A binder for the transcriptional regulator VspR faces a mixed chemical problem. The site is a helical surface on which leucines and valines lie among lysines, glutamates and other polar residues. Burying nonpolar groups is generally favorable, but stripping water from a charge is costly unless a partner replaces it, and here the two kinds of group sit side by side.

The target sequence is: MNRKVPLNQWLYKALIDKEMDGFTVLELRNRLLYATVGVFNKNELRKMLYRQLYQLAERGYLEKRNNQANEKSRYFKTSAFKSVEFISAHRTNLPSAKTGLANSIQQPFIRYISQEKAQSEAELRILLGEVEEYKRVLTHFPAQSALIKPLYDKSKEYSAELLGRVNALSKLESL

The starting design, a minibinder of 68 residues, is: NPDSSKESDDIFGMFIQLINIAVDQNEEEEALALAQAHYANRELLTEKKQERLQDLIEKIKERIRAKQ

The two are predicted to dock like this:
Amino acid sequence: MNRKVPLNQWLYKALIDKEMDGFTVLELRNRLLYATVGVFNKNELRKMLYRQLYQLAERGYLEKRNNQANEKSRYFKTSAFKSVEFISAHRTNLPSAKTGLANSIQQPFIRYISQEKAQSEAELRILLGEVEEYKRVLTHFPAQSALIKPLYDKSKEYSAELLGRVNALSKLESL
Amino acid sequence: NPDSSKESDDIFGMFIQLINIAVDQNEEEEALALAQAHYANRELLTEKKQERLQDLIEKIKERIRAKQ
Repeated sequence: MNRKVPLNQWLYKALIDKEMDGFTVLELRNRLLYATVGVFNKNELRKMLYRQLYQLAERGYLEKRNNQANEKSRYFKTSAFKSVEFISAHRTNLPSAKTGLANSIQQPFIRYISQEKAQSEAELRILLGEVEEYKRVLTHFPAQSALIKPLYDKSKEYSAELLGRVNALSKLESL
Repeated sequence: NPDSSKESDDIFGMFIQLINIAVDQNEEEEALALAQAHYANRELLTEKKQERLQDLIEKIKERIRAKQ
């Protein structure tokens, strides 16, 4: 009686605690969005869910049913799923297979990266608005170039720097 | 849906915007350097975005040649 099957903690929440059955990946993701705020962005969550569902289907716990072309596949619990006792495992399955990190370590790291990226994106959006305005003023008032060009150059240089930061943070998010 | 490892449409658009601002100010060499540097990170780009960036790079190169 004492054999228990490990199940990813978010899949456990959705499939065991919330008793979801016959769901699409989108329905599963939407149910989990609140619980995974700060752990995954939407795309990371979707990728993790696809990987976990594939593994559960391969092990015989879920059945993937395809309807017609262009219809989203649905996943159904099998008799094997209903006949075993699952236990919540705290590890997430990251896309790069760089696993082995405890959930308590990985969550603060992912949260920090996501927050820094969102802040940098917002700052970049504002800064590009400044650069566009300096460009517009330079076009209409070329005699004022000596005053405006330094502001334009500095803002443009900083925009390129922020883009580099966003790229680096994006790469870190995908580890 | 988009892969989370790929650059978002919003960020790609901002990069293109910055490149085009440089072109509009007749800073084609700087625009080319920026575009080529971003293309070096093309693993972050979908195939369609890679094609768009390559096309932009070629357009900038043509502008540079036309000024010589």

Every structure and binding outcome here is computed, and none comes from measurement. In the starting model, the binder's first helix lies along the site, with further contacts from the following loop and the second helix. Each step mutates the template, meaning the best design so far, and is judged against it. All residues numbered above 100 belong to the target.

Step 1 changes L to I at position 18, in the first helix, and the result is a large loss of predicted affinity. In the template, L18 nestles among target residues L128, K156, S159, A160 and L163. Isoleucine has the same atoms but branches closer to the backbone, so the loss suggests that shape matters here as well as hydrophobicity. The variant cannot be placed reliably on the target, which leaves its contacts unknown.

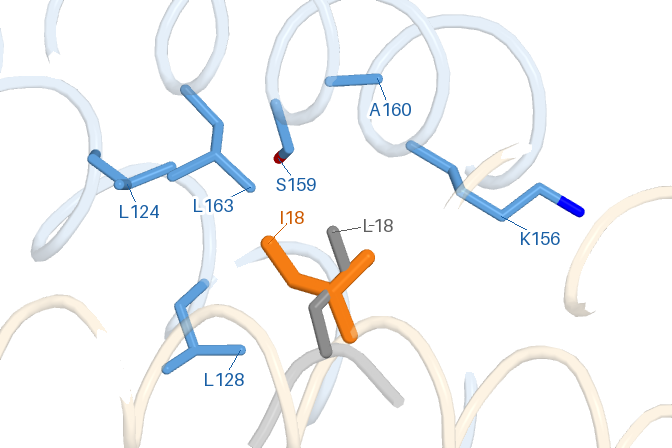
L to I at position 18, with the old side chain in gray, the new one in orange, and target residues including L128, K156 and L163 in blue. Each close-up shows one of several predicted models, with close polar atoms joined by dashes; a bond that most other predictions lack is treated as absent in the text.

Step 2 combines D to Y at position 10, in the first helix, with E to T at position 27, in the loop. Carrying both, the binder is predicted to bind far worse than the template. D10 forms a salt bridge with target R125, while E27 pairs with K149 and K156 and hydrogen bonds to Y152. The variant gives up both carboxylates and has no dependable pose. Lost charge pairing is a plausible cause, but this step cannot divide the blame.

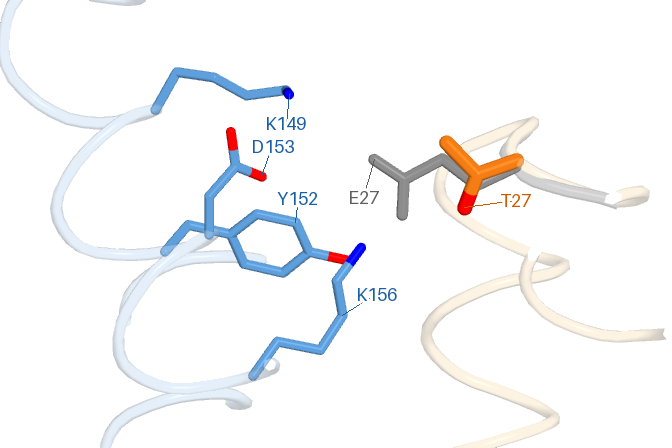
E to T at position 27, overlaid on the template's pose beside target K149, Y152, D153 and K156.

In step 3, H to F at position 38 renders the binder much less sticky toward the target in the prediction. H38, in the second helix, only grazes target N167, and the variant's placement is uncertain. Phenylalanine lacks histidine's hydrogen-bonding nitrogens, which may matter beside an asparagine, but so faint a contact does not explain so large a loss.

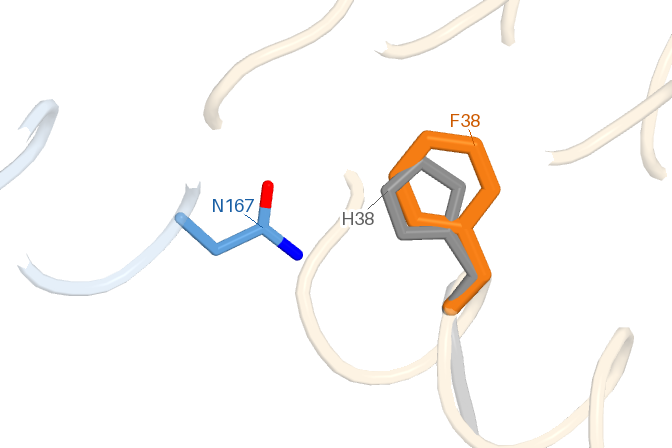
H to F at position 38, beside target N167.

Step 4 pairs S to K at position 4 with L to W at position 18. Against the target, this variant is expected to perform far worse than the template. S4, near the binder's amino terminus, has no lasting contact, whereas L18 is closely surrounded by target side chains. No trustworthy pose emerges. Crowding by the bulky indole is the likelier explanation, although the added lysine cannot be excluded.

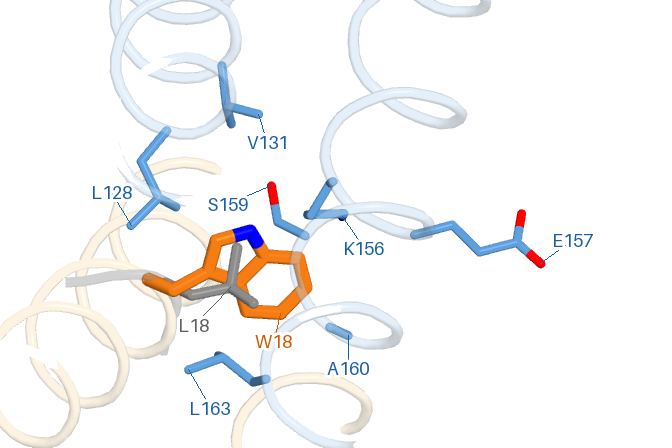
L to W at position 18, overlaid on the template's pose among target residues including L128, V131, K156 and L163.

Step 5 changes F to I at position 15, in the first helix. With this mutation in place, computed binding is weaker than for the template. F15 rests against target L163, and the smaller, differently shaped isoleucine may fit less well in this template. Without a reliable model of the new complex, the cause remains open.

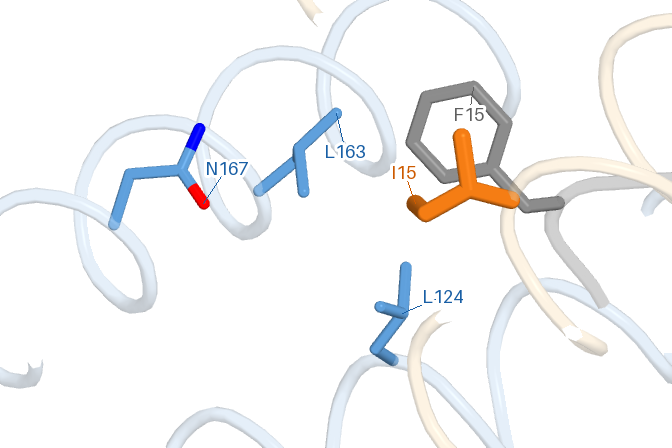
F to I at position 15, with target L124, L163 and N167.

Step 6, D to Q at position 10, leaves predicted affinity about level. The salt bridge to target R125 gives way to a glancing contact from the neutral amide. That ion pair apparently contributes little net benefit, which also casts suspicion on position 27 in step 2, though tyrosine at position 10 is untested alone. The template keeps D10.

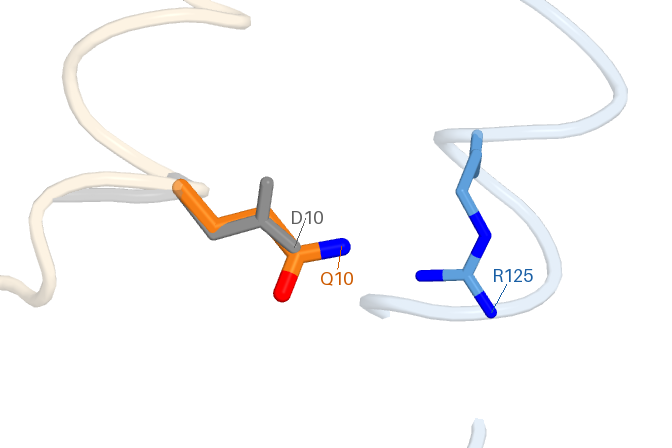
D to Q at position 10 near target R125, with the template overlaid on the variant's pose.

Carrying E to Q at position 27, the binder of step 7 is modelled as binding far worse than the template. Glutamine keeps nearly the shape of glutamate and can still hydrogen bond, but it cannot form salt bridges with target K149 and K156. Although the new pose is unresolved, so conservative a substitution points to the charge itself. Its value seems to outweigh any repulsion from nearby target D153.

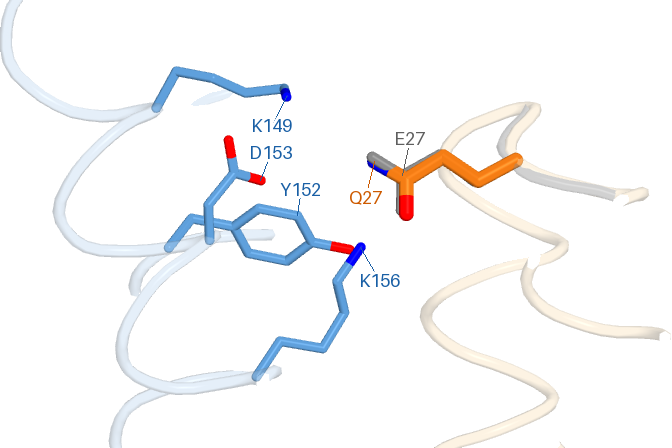
E to Q at position 27, overlaid on the template's pose with target K149, Y152, D153 and K156.

In step 8, the variant with E to I at position 27 is predicted to perform far worse than the template. Isoleucine offers neither a charge for the target's lysines nor a hydrogen bond for Y152, and again no convincing complex results. Nonpolar bulk appears to be no substitute for the carboxylate.

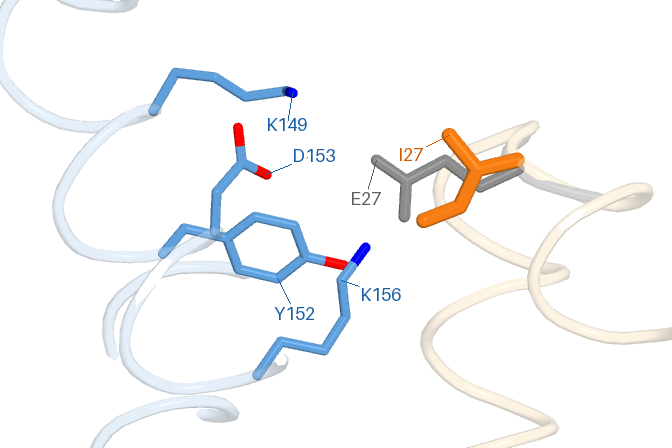
E to I at position 27, overlaid on the template's pose near target K149, Y152, D153 and K156.

Step 9 makes two mutations in the first helix, F to L at position 15 and A to M at position 22. With both in place, predicted binding is far stronger than for the template. L15 lies against target L163, as F15 does. Where A22 only brushes target Y152, the longer M22 packs against K156, and binder E27 now also packs against Y152. A lysine has a hydrocarbon stem beneath its charge, which a flexible methionine may cover well. Neither mutation is tested alone, so the gain belongs to the pair, and both enter the template.

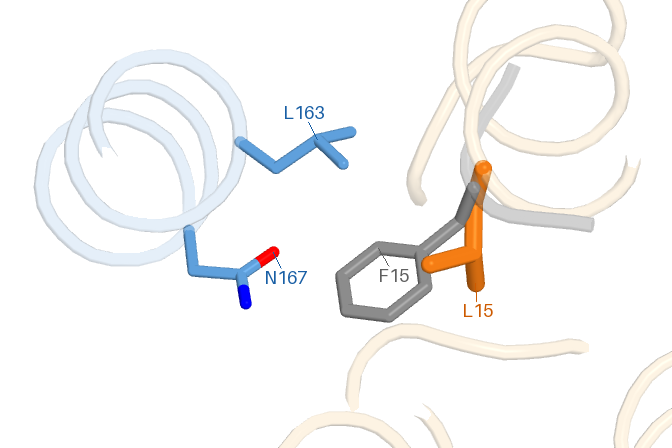
F to L at position 15, with target L163 and N167.

Step 10 changes S to G at position 5 and yields roughly equal predicted affinity. In the binder's amino-terminal loop, S5 skims target S174, and G5 skims S170 and S174. Contacts this light suggest there is little to gain or lose, and S5 stays.

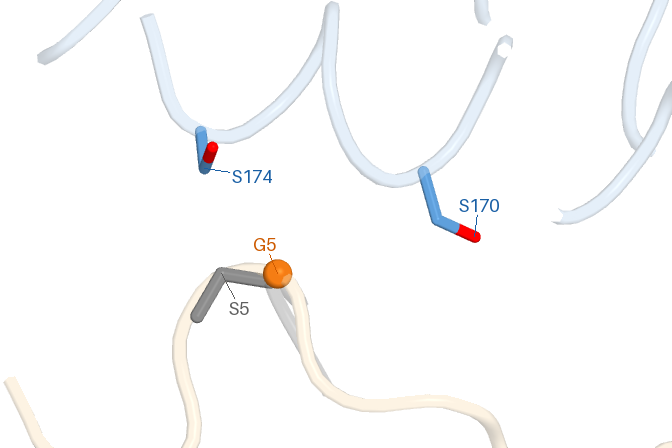
S to G at position 5 near target S170 and S174, with the template overlaid on the variant's pose.

In step 11, Q to M at position 25 makes the modelled binder stickier toward the target. Both side chains, at the end of the first helix, lie against target K135 and Y152. Since the partners are unchanged, the gain may come from a better chemical match, with a nonpolar thioether replacing an amide beside an aromatic ring and a lysine stem. M25 is carried forward.

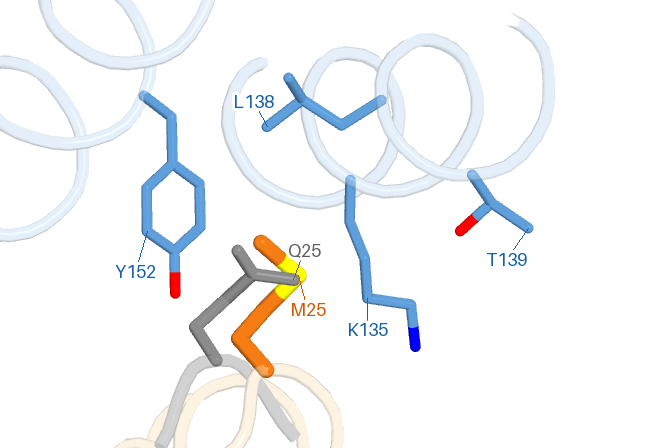
Q to M at position 25, with target K135, L138, T139 and Y152.

Step 12 applies S to G at position 5 to the updated template, and the variant is expected to perform on par with it. Here S5 has no persistent contact, and G5 only brushes target S170, E173 and S174. The serine side chain thus seems dispensable in both backgrounds. The template is unchanged.

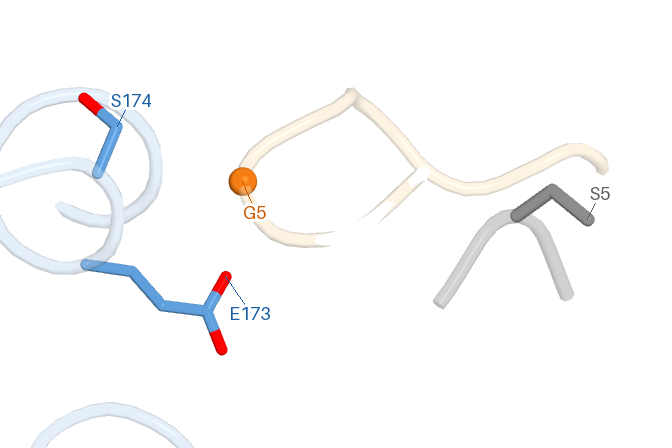
S to G at position 5 near target E173 and S174, with the template overlaid on the variant's pose.

With L to V at position 15 in place for step 13, computed binding is about the same as for the template. V15 still meets target L163, and binder E30 gains packing against K156. Meanwhile binder L18 loses its contact with A160, H38 its hydrogen bond to N167, and L44 its packing against N167. These shifts may offset one another. Valine branches near the backbone just as isoleucine does, so branching alone cannot explain step 5, which has a different template. L15 is retained.

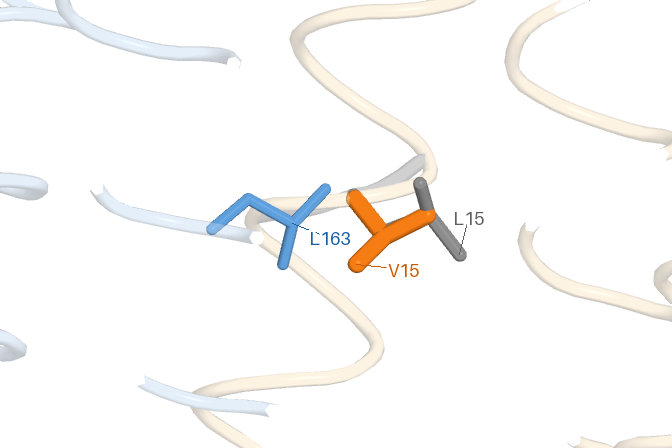
L to V at position 15 beside target L163, with the template overlaid on the variant's pose.

Step 14, E to M at position 7 in the amino-terminal loop, brings a gain in predicted affinity. E7 forms a salt bridge with target K117 but also sits near the like charge of E173, whereas M7 makes only slight contact with N167. Elsewhere, binder M25 gains packing against target L138, and binder N41 loses its packing against K171. Relief of repulsion or a small resettling of the interface could account for the gain, since the methionine itself touches so little. M7 joins the template.

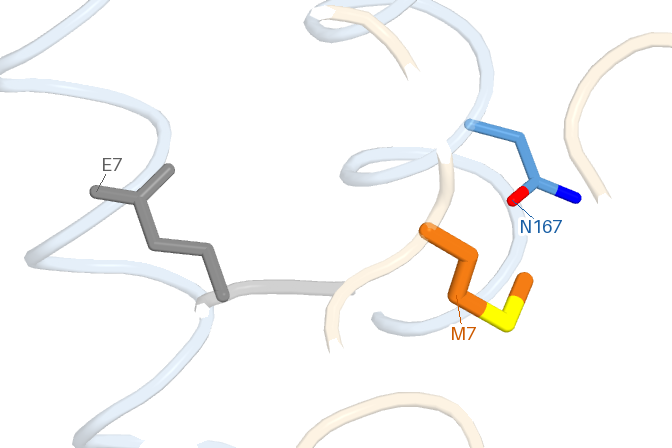
E to M at position 7 near target N167, with the template overlaid on the variant's pose.

Step 15 combines E to L at position 27 with E to D at position 30, in the second helix. Carrying these, the binder is predicted to bind far worse than the template. Both glutamates pair with target K156, and E27 also engages K149 and Y152. Leucine removes one charge, aspartate shortens the reach of the other, and the variant finds no reliable pose. Steps 7 and 8 suggest that losing E27 could suffice, so the effect of D30 is unknown.

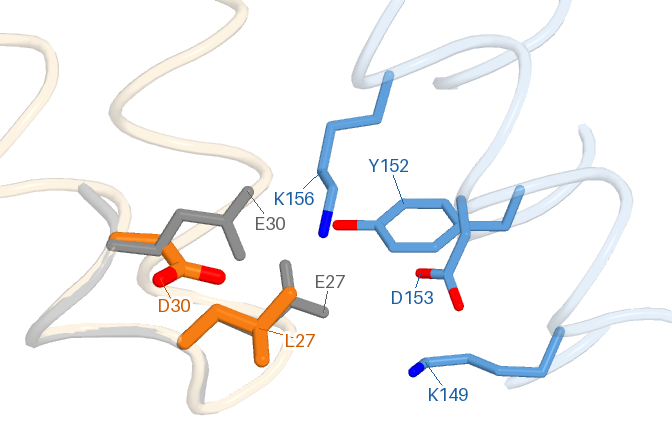
E to L at position 27 and E to D at position 30, overlaid on the template's pose with target K149, Y152, D153 and K156.

In step 16, I to T at position 11 and R to G at position 42 leave the binder about as sticky as before in the prediction. I11, in the first helix, packs against target E121 and V166, while T11 instead hydrogen bonds to E121. Position 42, in the second helix, has no stable contact in either form, though neighboring E43 gains packing against target K171. The new contacts may compensate for those lost. Neither mutation is kept.

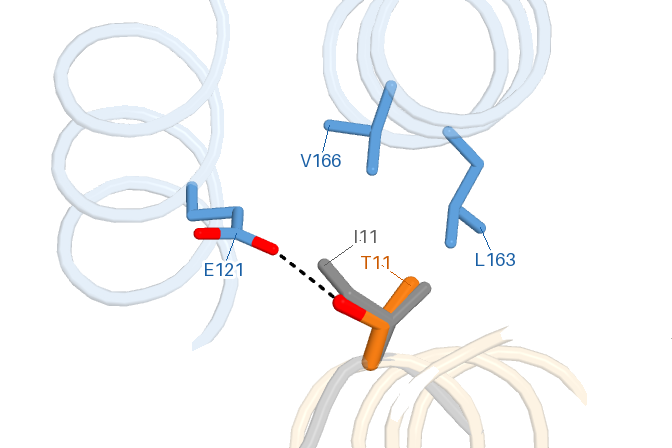
I to T at position 11 near target E121, L163 and V166, with the template overlaid on the variant's pose.

The highest-ranked design is therefore that of step 14, which differs from the start by M7, L15, M22 and M25. Its interface is modelled with confidence, and it is predicted to bind far better than the starting design.

Its sequence is: NPDSSKMSDDIFGMLIQLINIMVDMNEEEEALALAQAHYANRELLTEKKQERLQDLIEKIKERIRAKQ

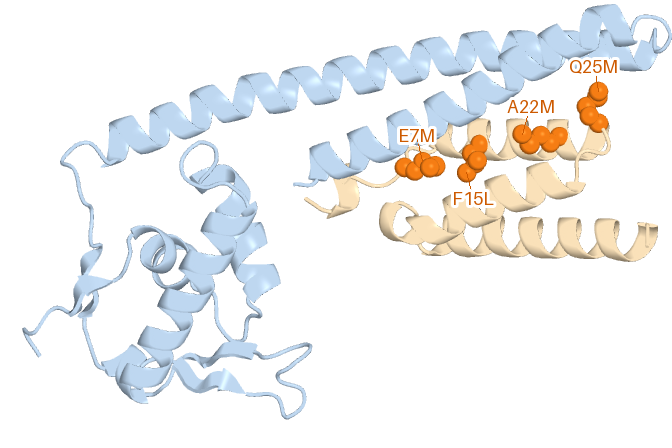
The whole final complex, with the target in pale blue, the binder in pale orange, and side chains that differ from the start as orange spheres.

For this target, the predictions favor a nonpolar helical face bordered by well-placed polar groups. Binder M14, L15, L18 and I21 cover the patch around target L124, L128, V131 and L163. Leucine is preferred at position 18, while leucine or valine serves at position 15 when M22 is present. Methionine is favored at position 25, against target K135, L138 and Y152, and, in company with L15, at position 22, against K156. Position 7 does better with methionine than with glutamate.

Among the polar residues, the clearest predicted need is glutamate at position 27, facing target K149, Y152 and K156, with binder E30 also pairing with K156. Histidine is favored at position 38, where in the final model it packs against target L163 and hydrogen bonds to N167. Positions 5, 10, 11 and 42 each tolerate at least one substitution. The changes the predictions disfavor are neutralizing position 27, reshaping or probably enlarging L18, placing phenylalanine at position 38 and, at least in the starting background, placing isoleucine at position 15.